# Shaping a minibinder against a Rap1a domain

The binder covered a patch on the Rap1a immunity protein domain-containing protein from an unclassified Roseobacter. On one side, a loop and its flanking helices presented valine and isoleucine side chains among aspartates. On the other, a helix displayed a leucine between an arginine and two glutamates. All structures and binding effects here were computed, not measured.

Target sequence: MRVFIAATICVISYWTPNLTLSDTVMNARTLLDACTRVDIDWVNFCNGFMQAAHDQAVGLGLICVPSGTTRLELVETFDVLASRLIALEPTLGEEAGMDVAIIVLSDAYPCN

Starting binder, 85 residues: NERERLREEYPEQFRQAEDQAKNGGPEGAEAFASFVLRLLRKNGALTPGKSDDDITDYIYDLFYEDEIDDDIIDFAVEYVLEHRN

Co-folded model of the target and the binder:
């Protein structure tokens, strides 16, 4: 009987039409779509996401970006390289967007 | 008129992008440049047969009467021309 109460709570949450928190991990295809949208909110989201990917990759020692490189250049690099990568291997579009961003930025800005 | 057509299709997006260009400082200029590139890509304005001058004229025709500083429009043009592919 107690298991059914827990299931009922989940159903009630589903009936609210807002997006659930279970969709908080953005995959690479969704991130790439966000980076091609014209809405300023999505432009700023994509710019912020690439800043975070860059900062994490720098902190992990995975990328070496030349001084003066802008967020616009990071975003364009992601858009070009992620589009090519997902076209060649479509299942990569379902990987975490942060992971794919770091992978393609590591390819574009190697430390060696 | 292409300017009127796009503004009818993306009215809030143009308003927000122009506000960023006028009032957003350096970050606003970057957001405006991103908007211009994405807009042109989505609307087929960056076909391989267009010259850099054609693209420059196209961008200026969209924005030159909207109280946006020419250096901000120039920055967006430069960004588009670098990344048109």
């Amino acid at each position: 009987m107690r298991v059914f109460i827990a299931a009922t709570i989940c159903v009630i949450s589903y009936w609210t039409p807002n997006l659930t928190l279970s969709d908080t991990v953005m995959n690479a295809r969704t991130l790439l779509d966000a980076c091609t949208r014209v809405d300023i909110d999505w432009v700023n989201f994509c710019n912020g996401f690439m800043q975070a990917a860059h900062d994490q990759a720098v902190g992990l020692g995975l990328i070496c970006v030349p001084s003066g490189t802008t967020r616009l250049e990071l975003v364009e690099t992601f858009d070009v390289l992620a589009s090519r990568l997902i076209a060649l291997e479509p299942t990569l579009g379902e990987e975490a967007g942060m992971d794919v961003a770091i992978i393609v930025l590591s390819d574009a800005y190697p430390c060696n | 008129n292409e300017r009127e057509r796009l503004r009818e299709e993306y009215p809030e997006q143009f308003r927000q992008a122009e506000d960023q260009a006028k009032n957003g400082g350096p970050e606003g200029a970057e957001a405006f440049a991103s908007f211009v590139l994405r807009l042109l890509r989505k609307n087929g304005a960056l076909t391989p047969g267009k010259s850099d001058d054609d693209i420059t004229d196209y961008i200026y025709d969209l924005f030159y009467e909207d109280e946006i500083d020419d250096d901000i429009i120039d920055f967006a043009v430069e960004y588009v021309l670098e990344h048109r592919n």

Binder helix 2 lay against target V38, D39 and I40, helix 5 faced target L72 and E76, and helix 3 bridged the two sides. Each candidate carried one or two substitutions in the binder and was compared with the running best from which it was made.

## Helices 3 and 5 along the patch

The first candidate carried E30->L in helix 3, where the glutamate had formed a salt bridge with target R71 and rested against target L72. Once the leucine was introduced, the predicted interaction weakened. No reliable bound arrangement emerged, plausibly because leucine could not replace the charge pairing.

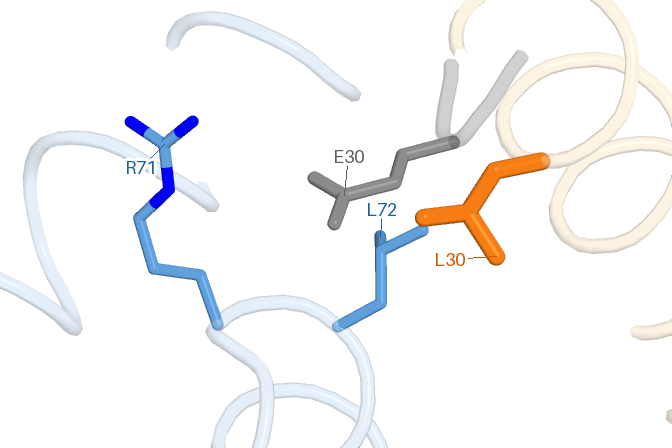
E30->L beside target R71 and L72, with the old side chain gray, the new one orange and target residues blue. Each close-up shows one of several predicted models, with close polar atoms joined by dashes; the text goes by what most predictions agree on, which may be fewer bonds.

Next came A33->V and R38->M. Binder A33 had grazed target L72, while R38 had hydrogen-bonded to the backbone of target A34, C35 and R37 and lain against target residues 35 to 38 and V43. My read on the prediction: probably no real difference, so the starting design stayed. M38 touched only target T36, and binder Q13 lost its hydrogen bond to target D39. However, V33 settled against target L72, and binder A31, L39 and Y79 gained contacts, which may have offset the losses.

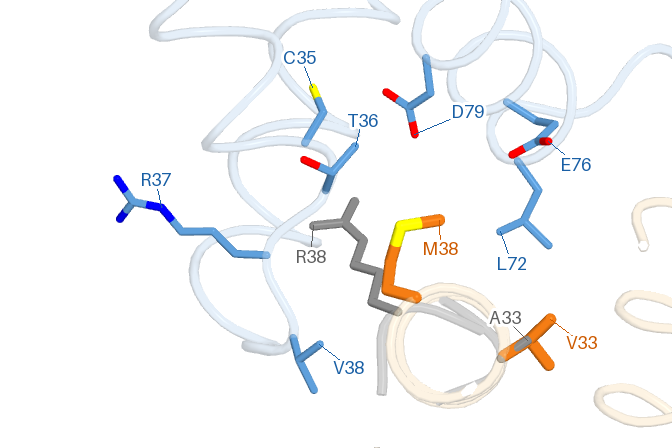
R38->M and A33->V with target C35, T36, R37, V38 and L72.

In helix 5, E82->K changed a residue with no consistent target contact, and H83->N changed one that touched target E76. The modelled effect on target engagement was an improvement, and both were carried forward. K82 formed a salt bridge with target E73, while N83 kept the E76 contact. Reversing a negative charge near two glutamates seemed the likely benefit, though neither substitution was tested alone.

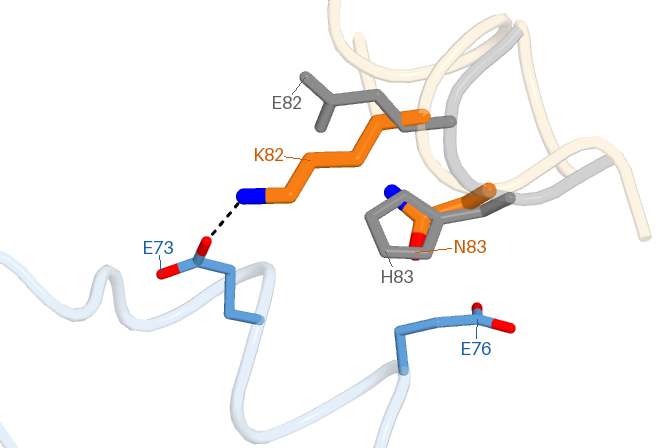
H83->N and E82->K opposite target E73 and E76.

Back in helix 3, L39->F was paired with R41->Y. The leucine had only brushed target V38, and the arginine had made a salt bridge with target E76. If both were made, binding was expected to be far poorer. The complex could not be modelled with confidence. Losing the charge pair and accommodating two aromatic rings were both possible causes.

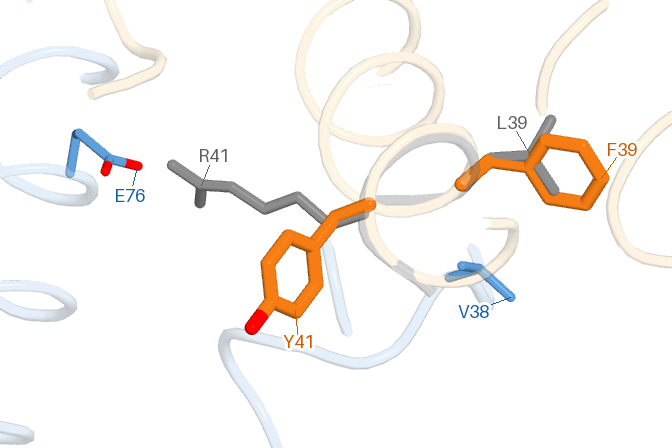
R41->Y and L39->F laid onto the earlier design's pose, near target V38 and E76.

Another candidate combined S34->V, at a serine touching target V43, with F75->A, at a helix 5 ring touching target L72. As long as these were included, the binder was predicted to underperform the running best. Its placement became uncertain, so I could only infer that branched valine fitted poorly, that alanine removed useful packing, or both.

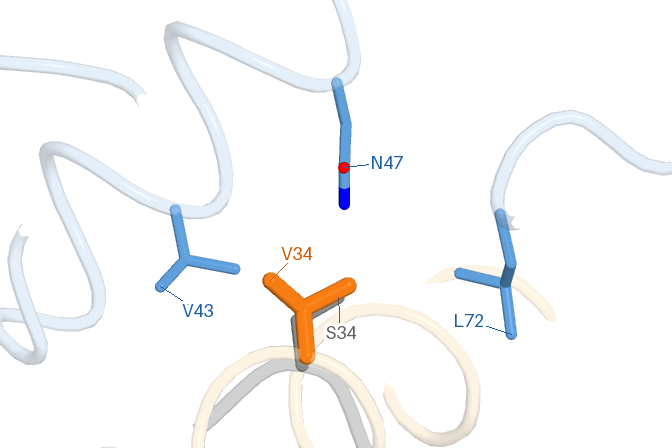
S34->V among target V43, N47 and L72.

## Around the target's V38 loop and I40

Q13->N and S34->N altered a helix 2 glutamine lying against target V38 and D39, and the same serine beside target V43. Once the asparagines went in, the computed interaction weakened sharply, with no dependable binding mode. Both candidates that enlarged binder position 34 had lost ground, suggesting limited room there, although each included a second substitution.

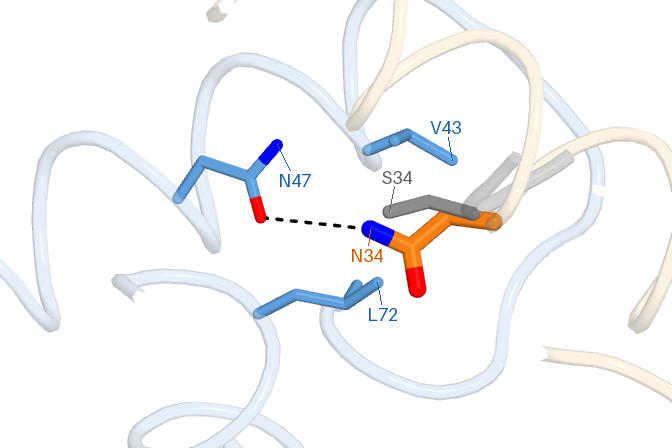
S34->N with target V43, N47 and L72.

Q13->H and F75->W put new rings at the positions contacting target V38 and D39, and target L72, respectively. I read this prediction as a probable loss in affinity. Both residues kept their partners, and H13 added a hydrogen bond to D39. Target V38 gained contact with binder L39 and lost it with binder Y10. These contacts did not clearly explain the decline.

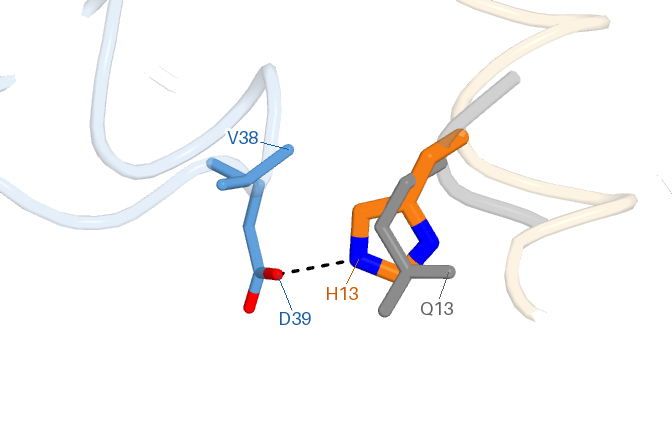
Q13->H next to target V38 and D39.

Further along helix 2, Q16->K and A17->I replaced two residues that leaned on target I40. Predicted engagement improved, and this candidate became the running best. Both new side chains still met I40, and K16 added a salt bridge to target D41. Binder Q13 now hydrogen-bonded to the target I40 backbone and Q20 to target N44, while L39 closed on target V38. Charge pairing and fuller burial of the target's isoleucine could each have contributed.

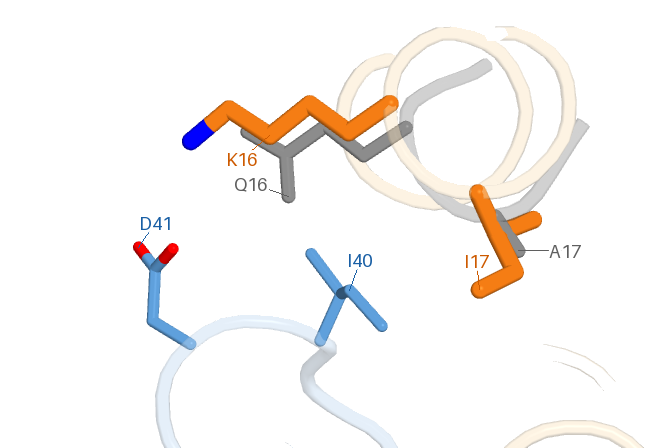
Q16->K and A17->I beside target I40 and D41.

F35->Y and K42->L changed two helix 3 neighbors of target V38, with the phenylalanine also touching target D39. With this pair made, binding was predicted to be much poorer. No trustworthy complex was available to inspect. Tyrosine's hydroxyl may have been costly to bury against the loop, but the leucine could have shared the blame.

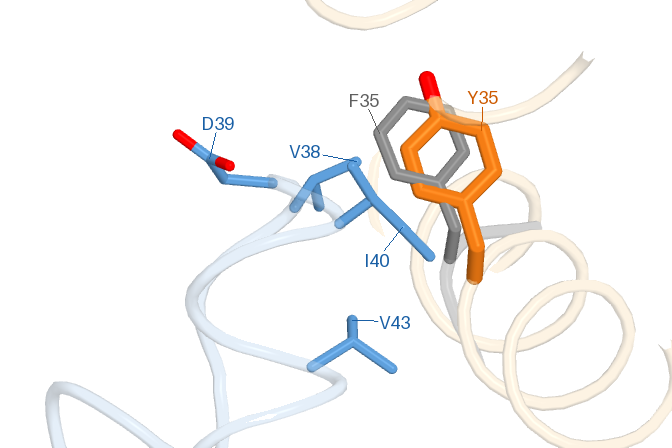
F35->Y facing target V38, D39, I40 and V43.

## The edge at target T70 and L72

Y79->Q stood alone, replacing a helix 5 tyrosine that rested on target L72. With this glutamine included, the binder was expected to outbind the running best by a wide margin, and it was kept. Q79 retained the L72 contact while also touching and hydrogen-bonding to target T70. Binder S34 gained a hydrogen bond to target N47, L37 met target L72, and E30 drew against target R71. Meanwhile, binder E30 and F75 left L72, and R38 stopped packing against target R37. A slimmer, flexible amide probably suited this polar edge and let the helices settle differently.

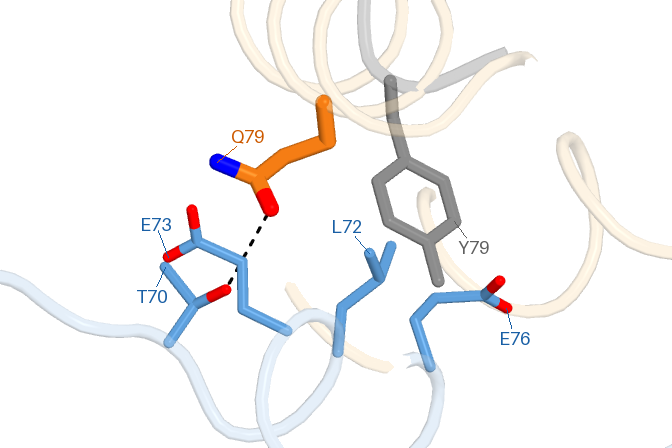
Y79->Q with target T70, L72, E73 and E76.

## The central face and its rim

A33->Q and L39->K changed the alanine that skimmed target L72 and the leucine now seated against target V38. Once they were introduced, the modelled interaction weakened greatly. Q33 still hardly reached L72, and K39 still touched V38, but binder Y10 lost V38 and Q79 lost its packing against target T70. A charge in place of a hydrophobic neighbor of V38 was my main suspect, though it was not isolated.

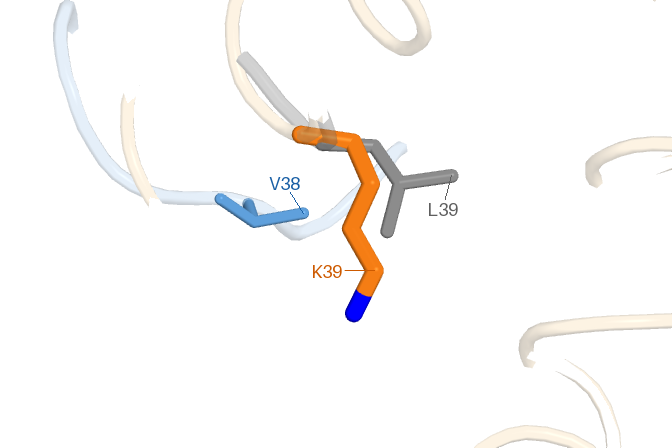
L39->K beside target V38.

Q20->Y came with R38->I. The glutamine had touched target I40 and hydrogen-bonded to target N44, while the arginine had held the backbone of target A34, C35 and R37. My read of the modelling here: probably a loss in affinity. Y20 lay against I40 and N44 and hydrogen-bonded to target D41, whereas I38 merely touched target T36 and V38. An isoleucine side chain cannot donate hydrogen bonds, but neither could the methionine tolerated earlier. Its branched shape, the tyrosine or the absence of compensating contacts may have made the difference.

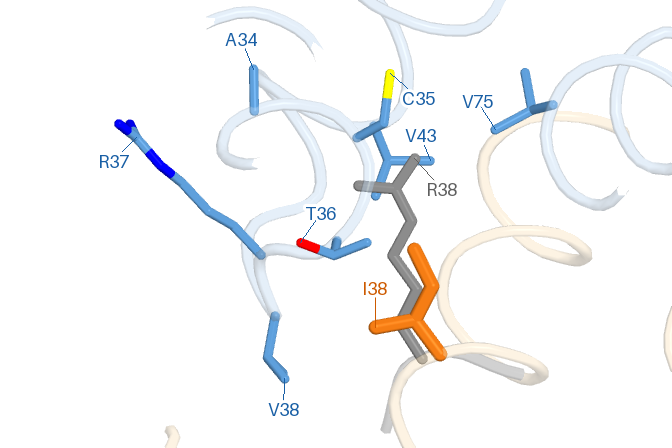
R38->I near target A34, C35, T36, R37 and V38.

Y10->W enlarged a binder loop residue on target V38, and Q13->S shortened one that touched target D39 and hydrogen-bonded to the target I40 backbone. Computed engagement was comparable to the running best, so neither was adopted. W10 stayed on V38, and S13 hydrogen-bonded to both D39 and the I40 backbone. Binder Q20 lost contact with I40 and F35 with D39, perhaps cancelling any gain.

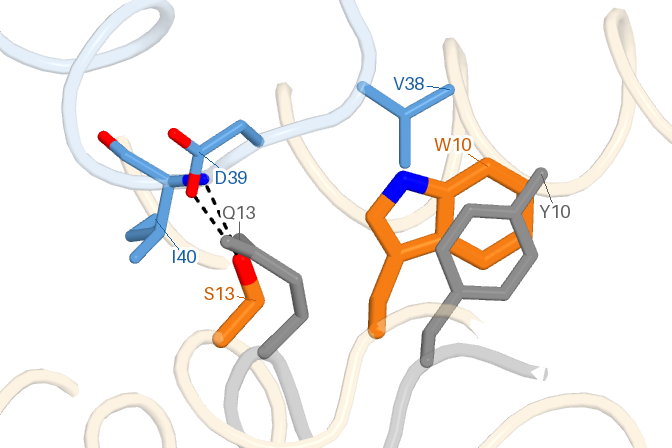
Q13->S and Y10->W around target V38, D39 and I40.

A31->R put a long, charged side chain where a helix 3 alanine had lightly approached target I40, V43, N44 and N47. If this substitution was made, predicted binding was poorer. R31 reached I40 and hydrogen-bonded to N44, but binder Q20 lost both of those partners and binder S34 lost its bond to N47. The arginine apparently displaced more useful interactions than it supplied.

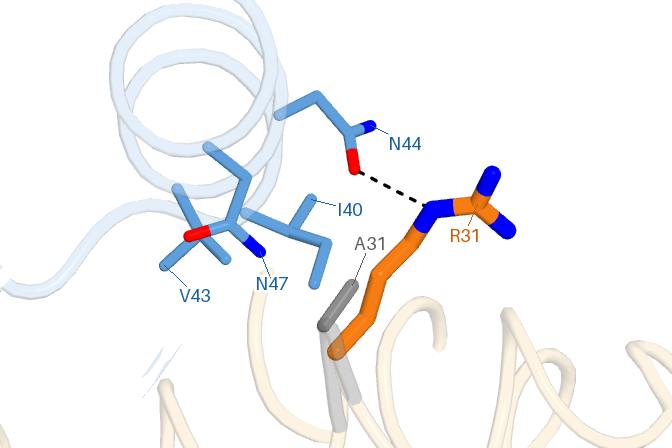
A31->R among target I40, V43, N44 and N47.

Q13->R and Q79->E charged two glutamines that had hydrogen-bonded to the target I40 backbone and target T70, respectively. As long as both were present, the binder was predicted to fall far behind the running best. E79 kept the T70 bond but sat close to the negative charge of target E73. R13 bonded to the target V38 backbone instead of I40, and binder Y10, E30 and K82 lost packing contacts. Repulsion at one end and rearrangement at the other were both plausible costs.

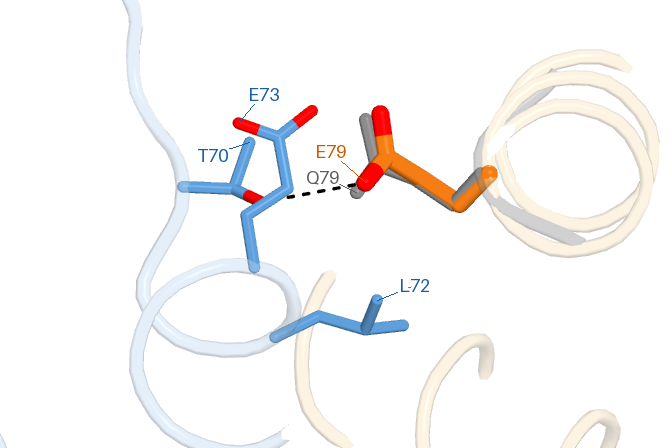
Q79->E with target T70, L72 and E73.

A33->R and K42->E replaced the alanine just within reach of target L72 and the lysine against target V38. Once these were introduced, the predicted interaction remained essentially unchanged, and the running best stayed. R33 lay against L72 and E42 still touched V38, while binder Q20 lost its contacts with target I40 and N44. In this pairing, binder position 42 did not seem to need a positive charge.

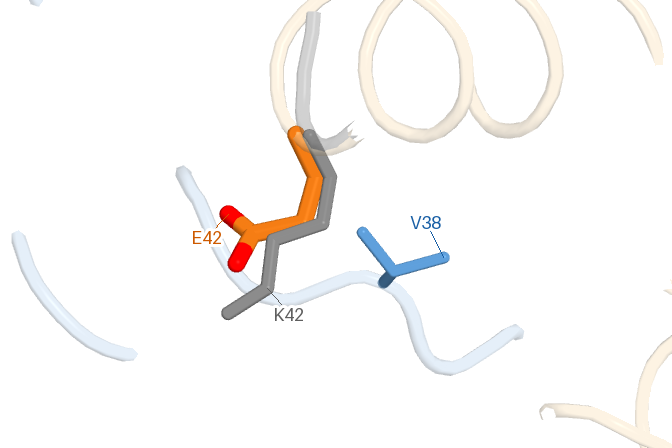
K42->E beside target V38.

## The interface as a whole

The overall best design carried Q16->K, A17->I, Y79->Q, E82->K and H83->N. It was predicted to bind far better than the starting design, with a confidently modelled interface.

Final binder sequence: NERERLREEYPEQFRKIEDQAKNGGPEGAEAFASFVLRLLRKNGALTPGKSDDDITDYIYDLFYEDEIDDDIIDFAVEQVLKNRN

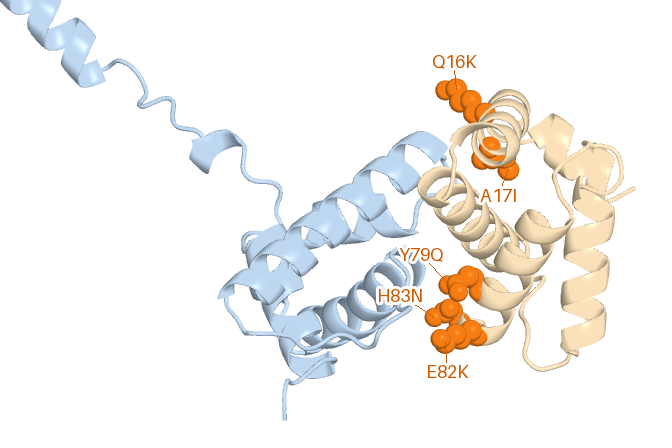
The whole final complex, with the target pale blue, the binder pale orange and side chains that differ from the start as orange spheres.

The predictions favored nonpolar cover for target V38 and I40, supplied by binder I17, F35, L39 and an aromatic residue at position 10. Around it they favored complementary charges: binder K16, E30, R41 and K82 opposite target D41, R71, E76 and E73, respectively. The clearest single gain was a neutral amide at binder position 79, hydrogen-bonding to target T70. Binder Q13, Q20 and a small S34 added polar contacts, and R38 held the target backbone, although methionine was tolerated there alongside V33.

Single substitutions argued against leucine at binder position 30 and a bulky arginine at 31. With less certainty, because they came in pairs, the predictions also disfavored enlarging S34, adding a hydroxyl to F35, placing isoleucine at 38, making L39 charged or aromatic, giving up the R41 salt bridge, and putting an acid at 79 beside target E73.